Engineer: The target is a type II toxin-antitoxin system HicA family toxin from Haloferacales.

Target sequence: MSGPPRDFSGREIVSVLSSFGYRKDRQRGSHAIMKYTNPDTNEVRTVTVPLHDRVKIGTLQSIAEQCGADDFDAWCRWIDEHR

Starting minibinder: DIEALFDELIAALERAERRGGGRESNQHFFNLLFQLEMSKGVDEEIARKLRRARRILRREGDPSPAQLREAARIVREAKDRYRRSR

In silico complex, binder last:
Amino acid sequence: MSGPPRDFSGREIVSVLSSFGYRKDRQRGSHAIMKYTNPDTNEVRTVTVPLHDRVKIGTLQSIAEQCGADDFDAWCRWIDEHR
Amino acid sequence: DIEALFDELIAALERAERRGGGRESNQHFFNLLFQLEMSKGVDEEIARKLRRARRILRREGDPSPAQLREAARIVREAKDRYRRSR
């Protein structure tokens, strides 16, 4: 019945994104601004991650959308698998 | 566009086979695999193929030309299945 875990910290999300080529462009208060530049197209994807110890589910959904994920459960499995 | 992501990944793998890979190439492969695996148009059979390609490429490793060829073959099979399922 249950889907993947959804209890992630902002630091865990930043760590996973960093390992997949995102860079921390800057930090704005309690938020990390993560950017990935596609080396073939030069398109830049920007993902804003709050650095809370437990990121609320609505915010996780927003982060997943910013990552380009259509499938929130798949995104959560990916974060969990690589944290 | 999922088909464009497949094409981009295949091209990147084939380029790495010819010119050599490295850490930056691996990050690019994994980012494209990441995007494909999180797309709703990718069914479980396609996802299994993508996971197998990911295992061959290994994030910390420097895949050999043979491994790059095998990963590209698997990704092409996944793309073919995706096109048939549309």

Analyst: All structures and binding outcomes here are computer predictions, not measurements.

Engineer: What happens when the binder's alanine 12 goes to valine and phenylalanine 34 to leucine?

Analyst: The modelled interface improves, and both carry forward. Val12, in helix 1, grazes target Asp40. In helix 2, Phe34 lay against target Cys67, Trp75 and Trp78, whereas Leu34 sits between Phe20 and Trp78. Neither substitution can be credited alone.

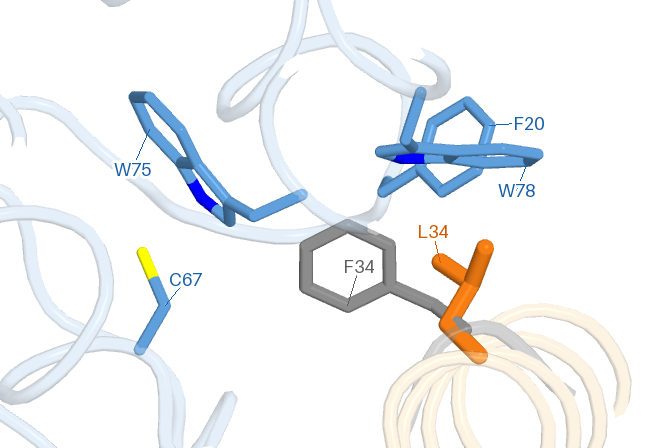
Phenylalanine 34 to leucine near target Phe20, Cys67, Trp75 and Trp78, with the old side chain gray, the new orange and target residues blue. The close-ups each come from a single predicted structure, whose polar contacts are dashed; only those that persist from model to model count as bonds in the text.

Engineer: And arginine 54 to valine, in helix 3?

Analyst: Predicted binding is greatly reduced. Arg54 rested against target Trp78, which valine is probably too short to reach, but no reliable complex emerges to confirm that.

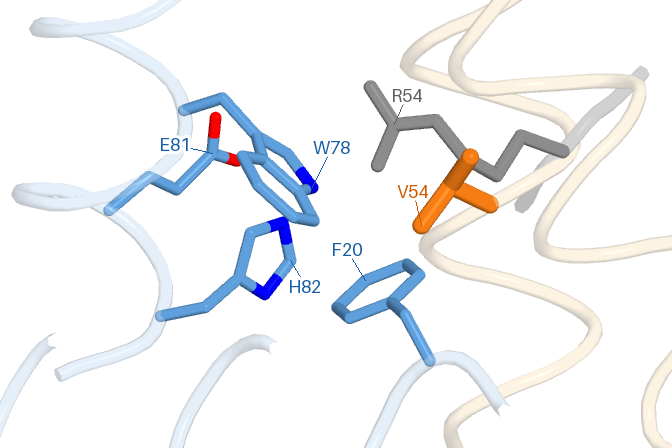
Arginine 54 to valine, with target Phe20, Trp78, Glu81 and His82.

Engineer: How about leucine 34 to methionine?

Analyst: That is a poorer predicted binder. Met34 keeps target Trp78 but loses Phe20, and binder His28 loses its hydrogen bond to target Asp40. Branched leucine may fit between the aromatic rings better than flexible methionine.

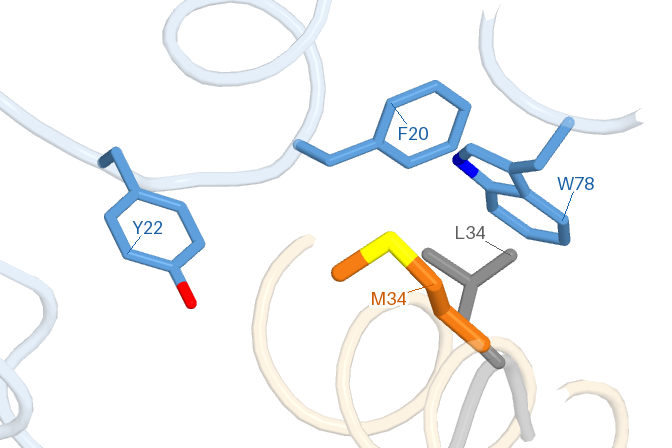
Leucine 34 to methionine, with target Phe20, Tyr22 and Trp78.

Engineer: What does phenylalanine 30 to leucine do, in helix 2?

Analyst: Predicted binding is improved, making this the running best. Phe30 had no lasting contact in the previous best, while Leu30 settles against target Phe20, as does binder Arg58. The smaller hydrophobic side chain seems easier to accommodate there.

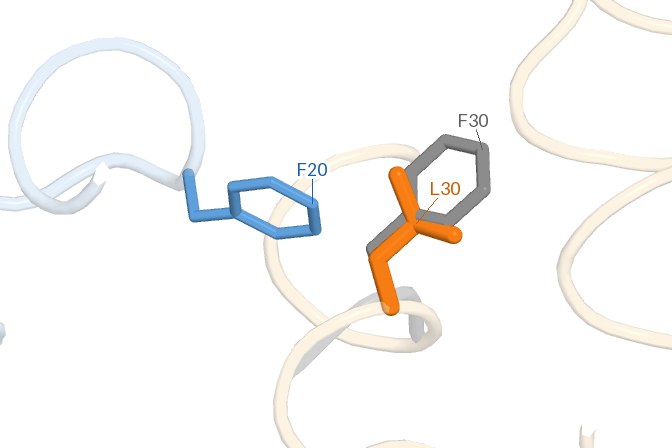
Phenylalanine 30 to leucine, with target Phe20.

Engineer: And glutamate 37 to tyrosine, further along that helix?

Analyst: The modelled interface deteriorates, so glutamate stays. Tyr37 leans on target Ala74, which Glu37 only brushed, but binder Arg58 leaves target Phe20. That loss may outweigh the gain.

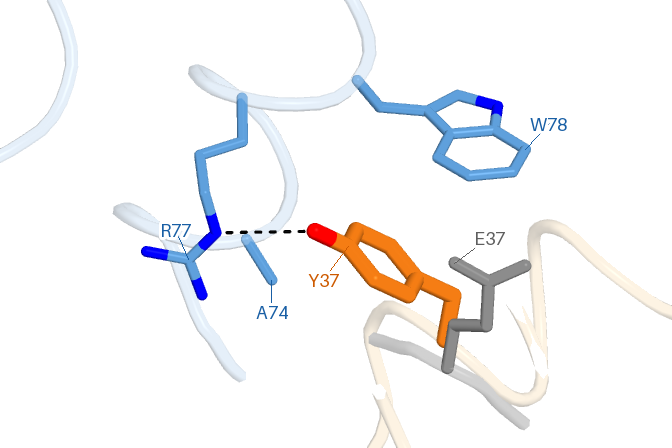
Glutamate 37 to tyrosine, with target Ala74, Arg77 and Trp78.

Engineer: What about its neighbour, methionine 38 to phenylalanine?

Analyst: This variant is a better predicted binder and becomes the running best. Like methionine, Phe38 nestles among target Ala69, Ala74, Trp75 and Trp78, with backbone hydrogen bonds to Asp70 and Asp71. A rigid ring may fill that hydrophobic pocket more fully. Binder Arg58 also gains a hydrogen bond to target Ser19's backbone.

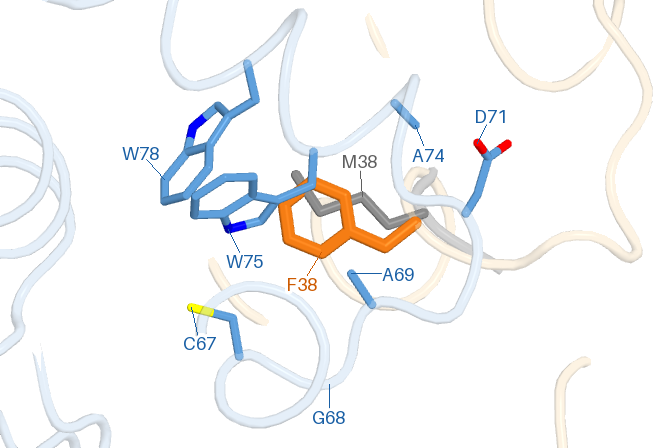
Methionine 38 to phenylalanine, with target Ala69, Asp71, Ala74, Trp75 and Trp78.

Engineer: How does histidine 28 to glutamate fare, in helix 2?

Analyst: Predicted binding is sharply reduced, and the binder has no dependable placement. His28 touched target Pro39 and hydrogen-bonded to Asp40. A negative charge would plausibly repel that aspartate.

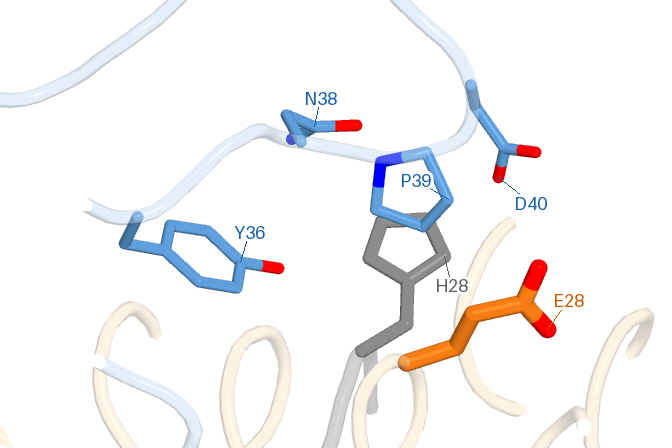
Histidine 28 to glutamate, with target Tyr36, Asn38, Pro39 and Asp40.

Engineer: Suppose leucine 30 goes to valine and arginine 55 to lysine?

Analyst: The modelled interface deteriorates. Val30 still meets target Phe20, but Lys55, in helix 3, only skims target Glu81, where arginine made a salt bridge. Binder Arg54 loses its bridge to Glu81 too. Weaker charge pairing could be responsible, though the substitutions' effects cannot be separated.

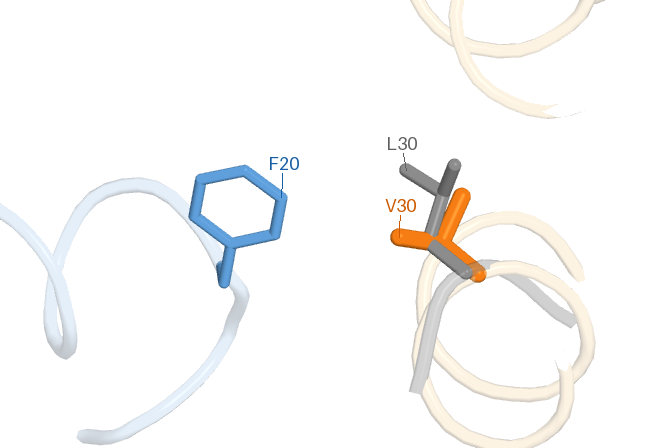
Leucine 30 to valine, with target Phe20.

Engineer: What does glutamate 37 to tyrosine do on the current running best?

Analyst: Predicted binding is improved, and tyrosine is kept. It again turns a glancing contact with target Ala74 into packing, while binder Arg51 gains a salt bridge to target Glu81 and binder Glu24 meets target Pro39. Only Phe38 distinguishes this from the earlier tyrosine variant, suggesting that the ring's value depends on its neighbour.

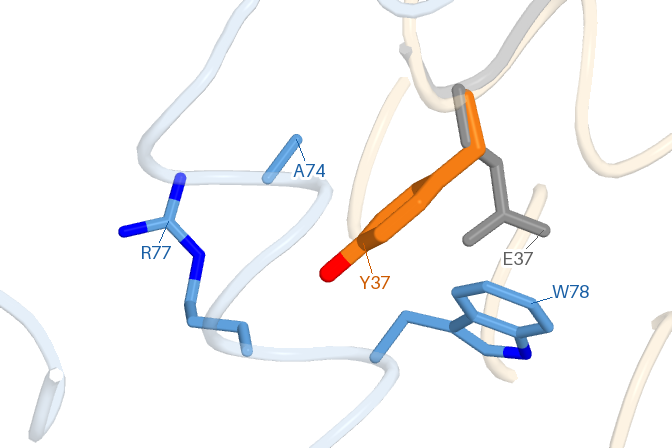
Glutamate 37 to tyrosine, with target Ala74, Arg77 and Trp78.

Engineer: And phenylalanine 38 to isoleucine?

Analyst: It is a much poorer predicted binder. Ile38 stays in the pocket and reaches target Cys67, but loses Ala74 and the backbone hydrogen bonds to Asp70 and Asp71. Branching close to the backbone, which methionine and phenylalanine both lack, may disturb that pairing.

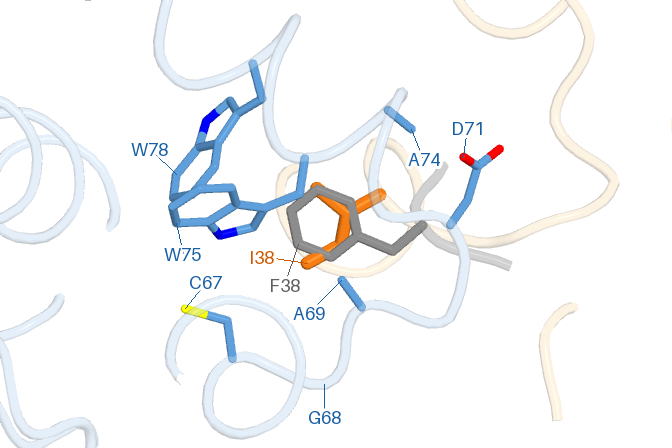
Phenylalanine 38 to isoleucine, with target Cys67, Ala69, Asp71, Ala74, Trp75 and Trp78.

Engineer: What about arginine 51 to tyrosine, in helix 3?

Analyst: The modelled interface deteriorates badly. Tyr51 touches and hydrogen-bonds to target Glu81, but the salt bridge is gone, as is binder Arg55's. A neutral hydrogen bond appears to be a poor replacement for positive charge here.

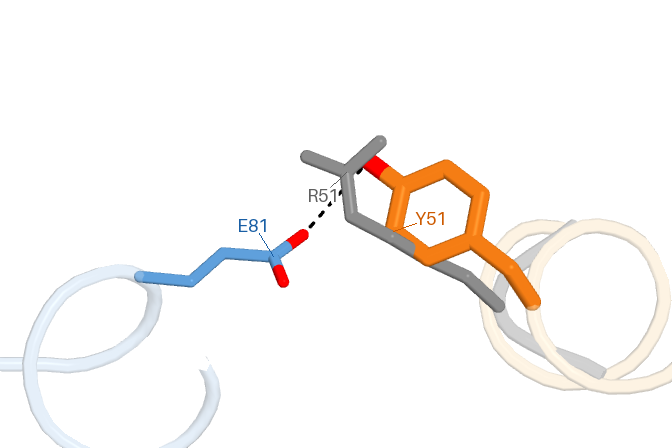
Arginine 51 to tyrosine, with target Glu81.

Engineer: And glutamine 27 to proline, in helix 2?

Analyst: Predicted binding is greatly reduced, with no trustworthy bound arrangement. Gln27 lay across target Phe20 and Gly21 and hydrogen-bonded to Ser19's backbone. Proline cannot donate that bond and may distort the helix.

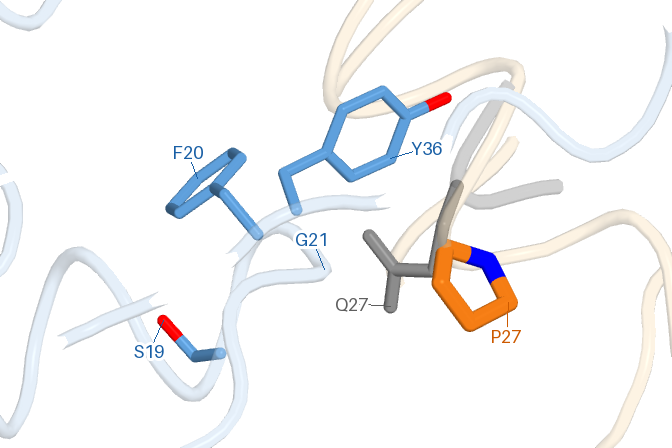
Glutamine 27 to proline, with target Ser19, Phe20, Gly21 and Tyr36.

Engineer: How does arginine 51 to glutamate compare?

Analyst: It is a far poorer predicted binder than the running best. Glu51 gives up the bridge to target Glu81, probably through repulsion, and merely grazes His82. Further away, binder Gln27 and Asn31 lose their hydrogen bonds to the target's backbone.

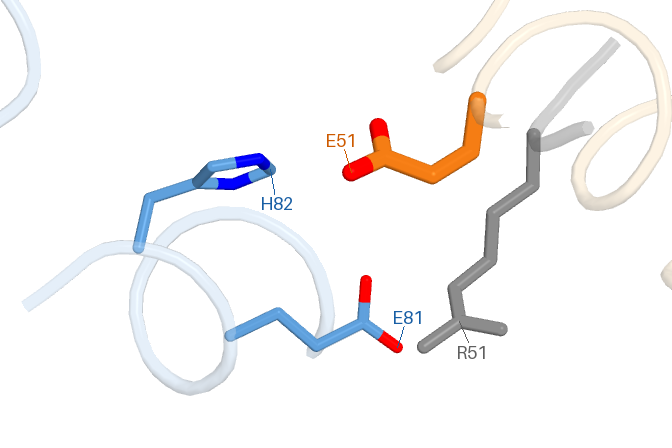
Arginine 51 to glutamate, with target Glu81 and His82.

Engineer: What if leucine 34 goes to glutamine and glutamine 35 to arginine?

Analyst: The modelled interface deteriorates severely. Polar Gln34 keeps target Trp78 but loses Phe20. Arg35 brings positive charge close to target Arg45, which Gln35 only brushed. Lost hydrophobic contact, repulsion or both could explain it.

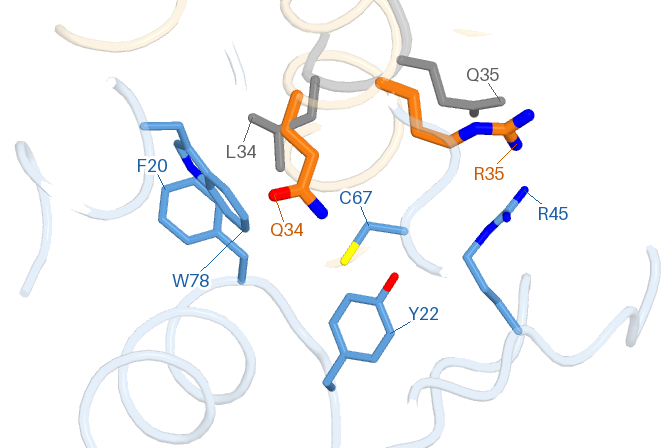
Leucine 34 to glutamine and glutamine 35 to arginine, with target Phe20, Tyr22, Arg45, Cys67 and Trp78.

Engineer: And glutamine 27 to proline together with leucine 34 to methionine?

Analyst: Predicted binding is heavily reduced. Met34 here reaches target Phe20, Tyr22 and Trp78, but Pro27 only skims Phe20, Gly21 and Tyr36, without the bond to Ser19. Proline alone caused a large drop, so it is the likelier cause.

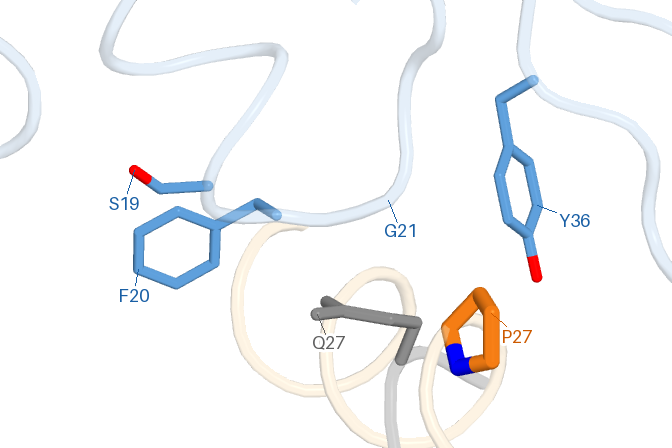
Glutamine 27 to proline, with target Ser19, Phe20, Gly21 and Tyr36.

Engineer: What does alanine 47 to lysine do, in helix 3?

Analyst: It gives a better predicted binder and is kept. Ala47 had no steady contact, whereas Lys47 forms a salt bridge with target Asp71 and rests on Ala74, which binder Phe38 releases. Its length and charge seem suited to this acidic edge. Binder Glu44 also pairs with target Arg77, though it sits near the like-charged Asp71.

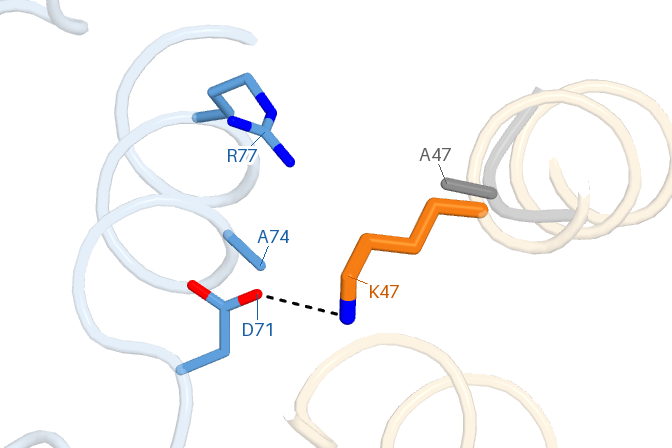
Alanine 47 to lysine, with target Asp71, Ala74 and Arg77.

Engineer: Which design is best overall?

Analyst: That variant, which carries Val12, Leu30, Leu34, Tyr37, Phe38 and Lys47. It is a far better predicted binder than the start, with a confidently modelled interface.

Final sequence: DIEALFDELIAVLERAERRGGGRESNQHFLNLLLQLYFSKGVDEEIKRKLRRARRILRREGDPSPAQLREAARIVREAKDRYRRSR

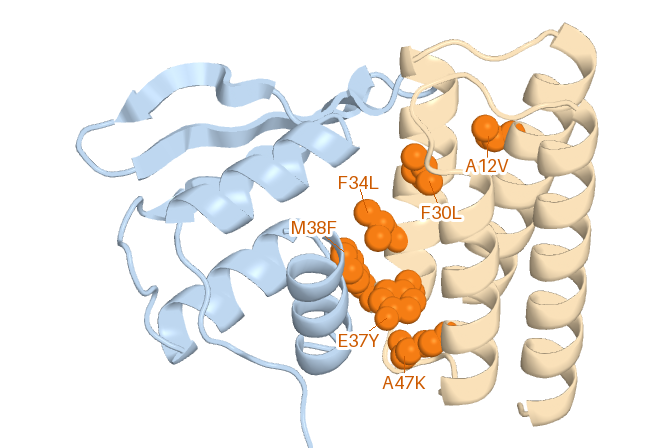
The whole final complex, with the target pale blue, the binder pale orange and side chains that differ from the start as orange spheres.

Engineer: So what does this target want from a binder?

Analyst: The predictions favor a hydrophobic face on helix 2: leucines at 30 and 34 against target Phe20, the latter also meeting Trp78, and phenylalanine at 38 beside target Trp75 and Trp78, with its backbone bonds intact. Tyrosine at 37 helps alongside Phe38, but not Met38. Binder Gln27, His28 and Asn31 supply hydrogen bonds along the target's Ser19 to Gly21 and Asn38 to Asp40 stretches. Helix 3 does best with long, positive side chains: lysine at 47 for target Asp71, and arginines at 51 and 54 for Glu81.

The predictions disfavor proline at 27, acids at 28 or 51, methionine at 34, isoleucine at 38, tyrosine at 51 and valine at 54. Glutamine at 34 with arginine at 35, and valine at 30 with lysine at 55, are disfavored as pairs, with their individual effects unknown.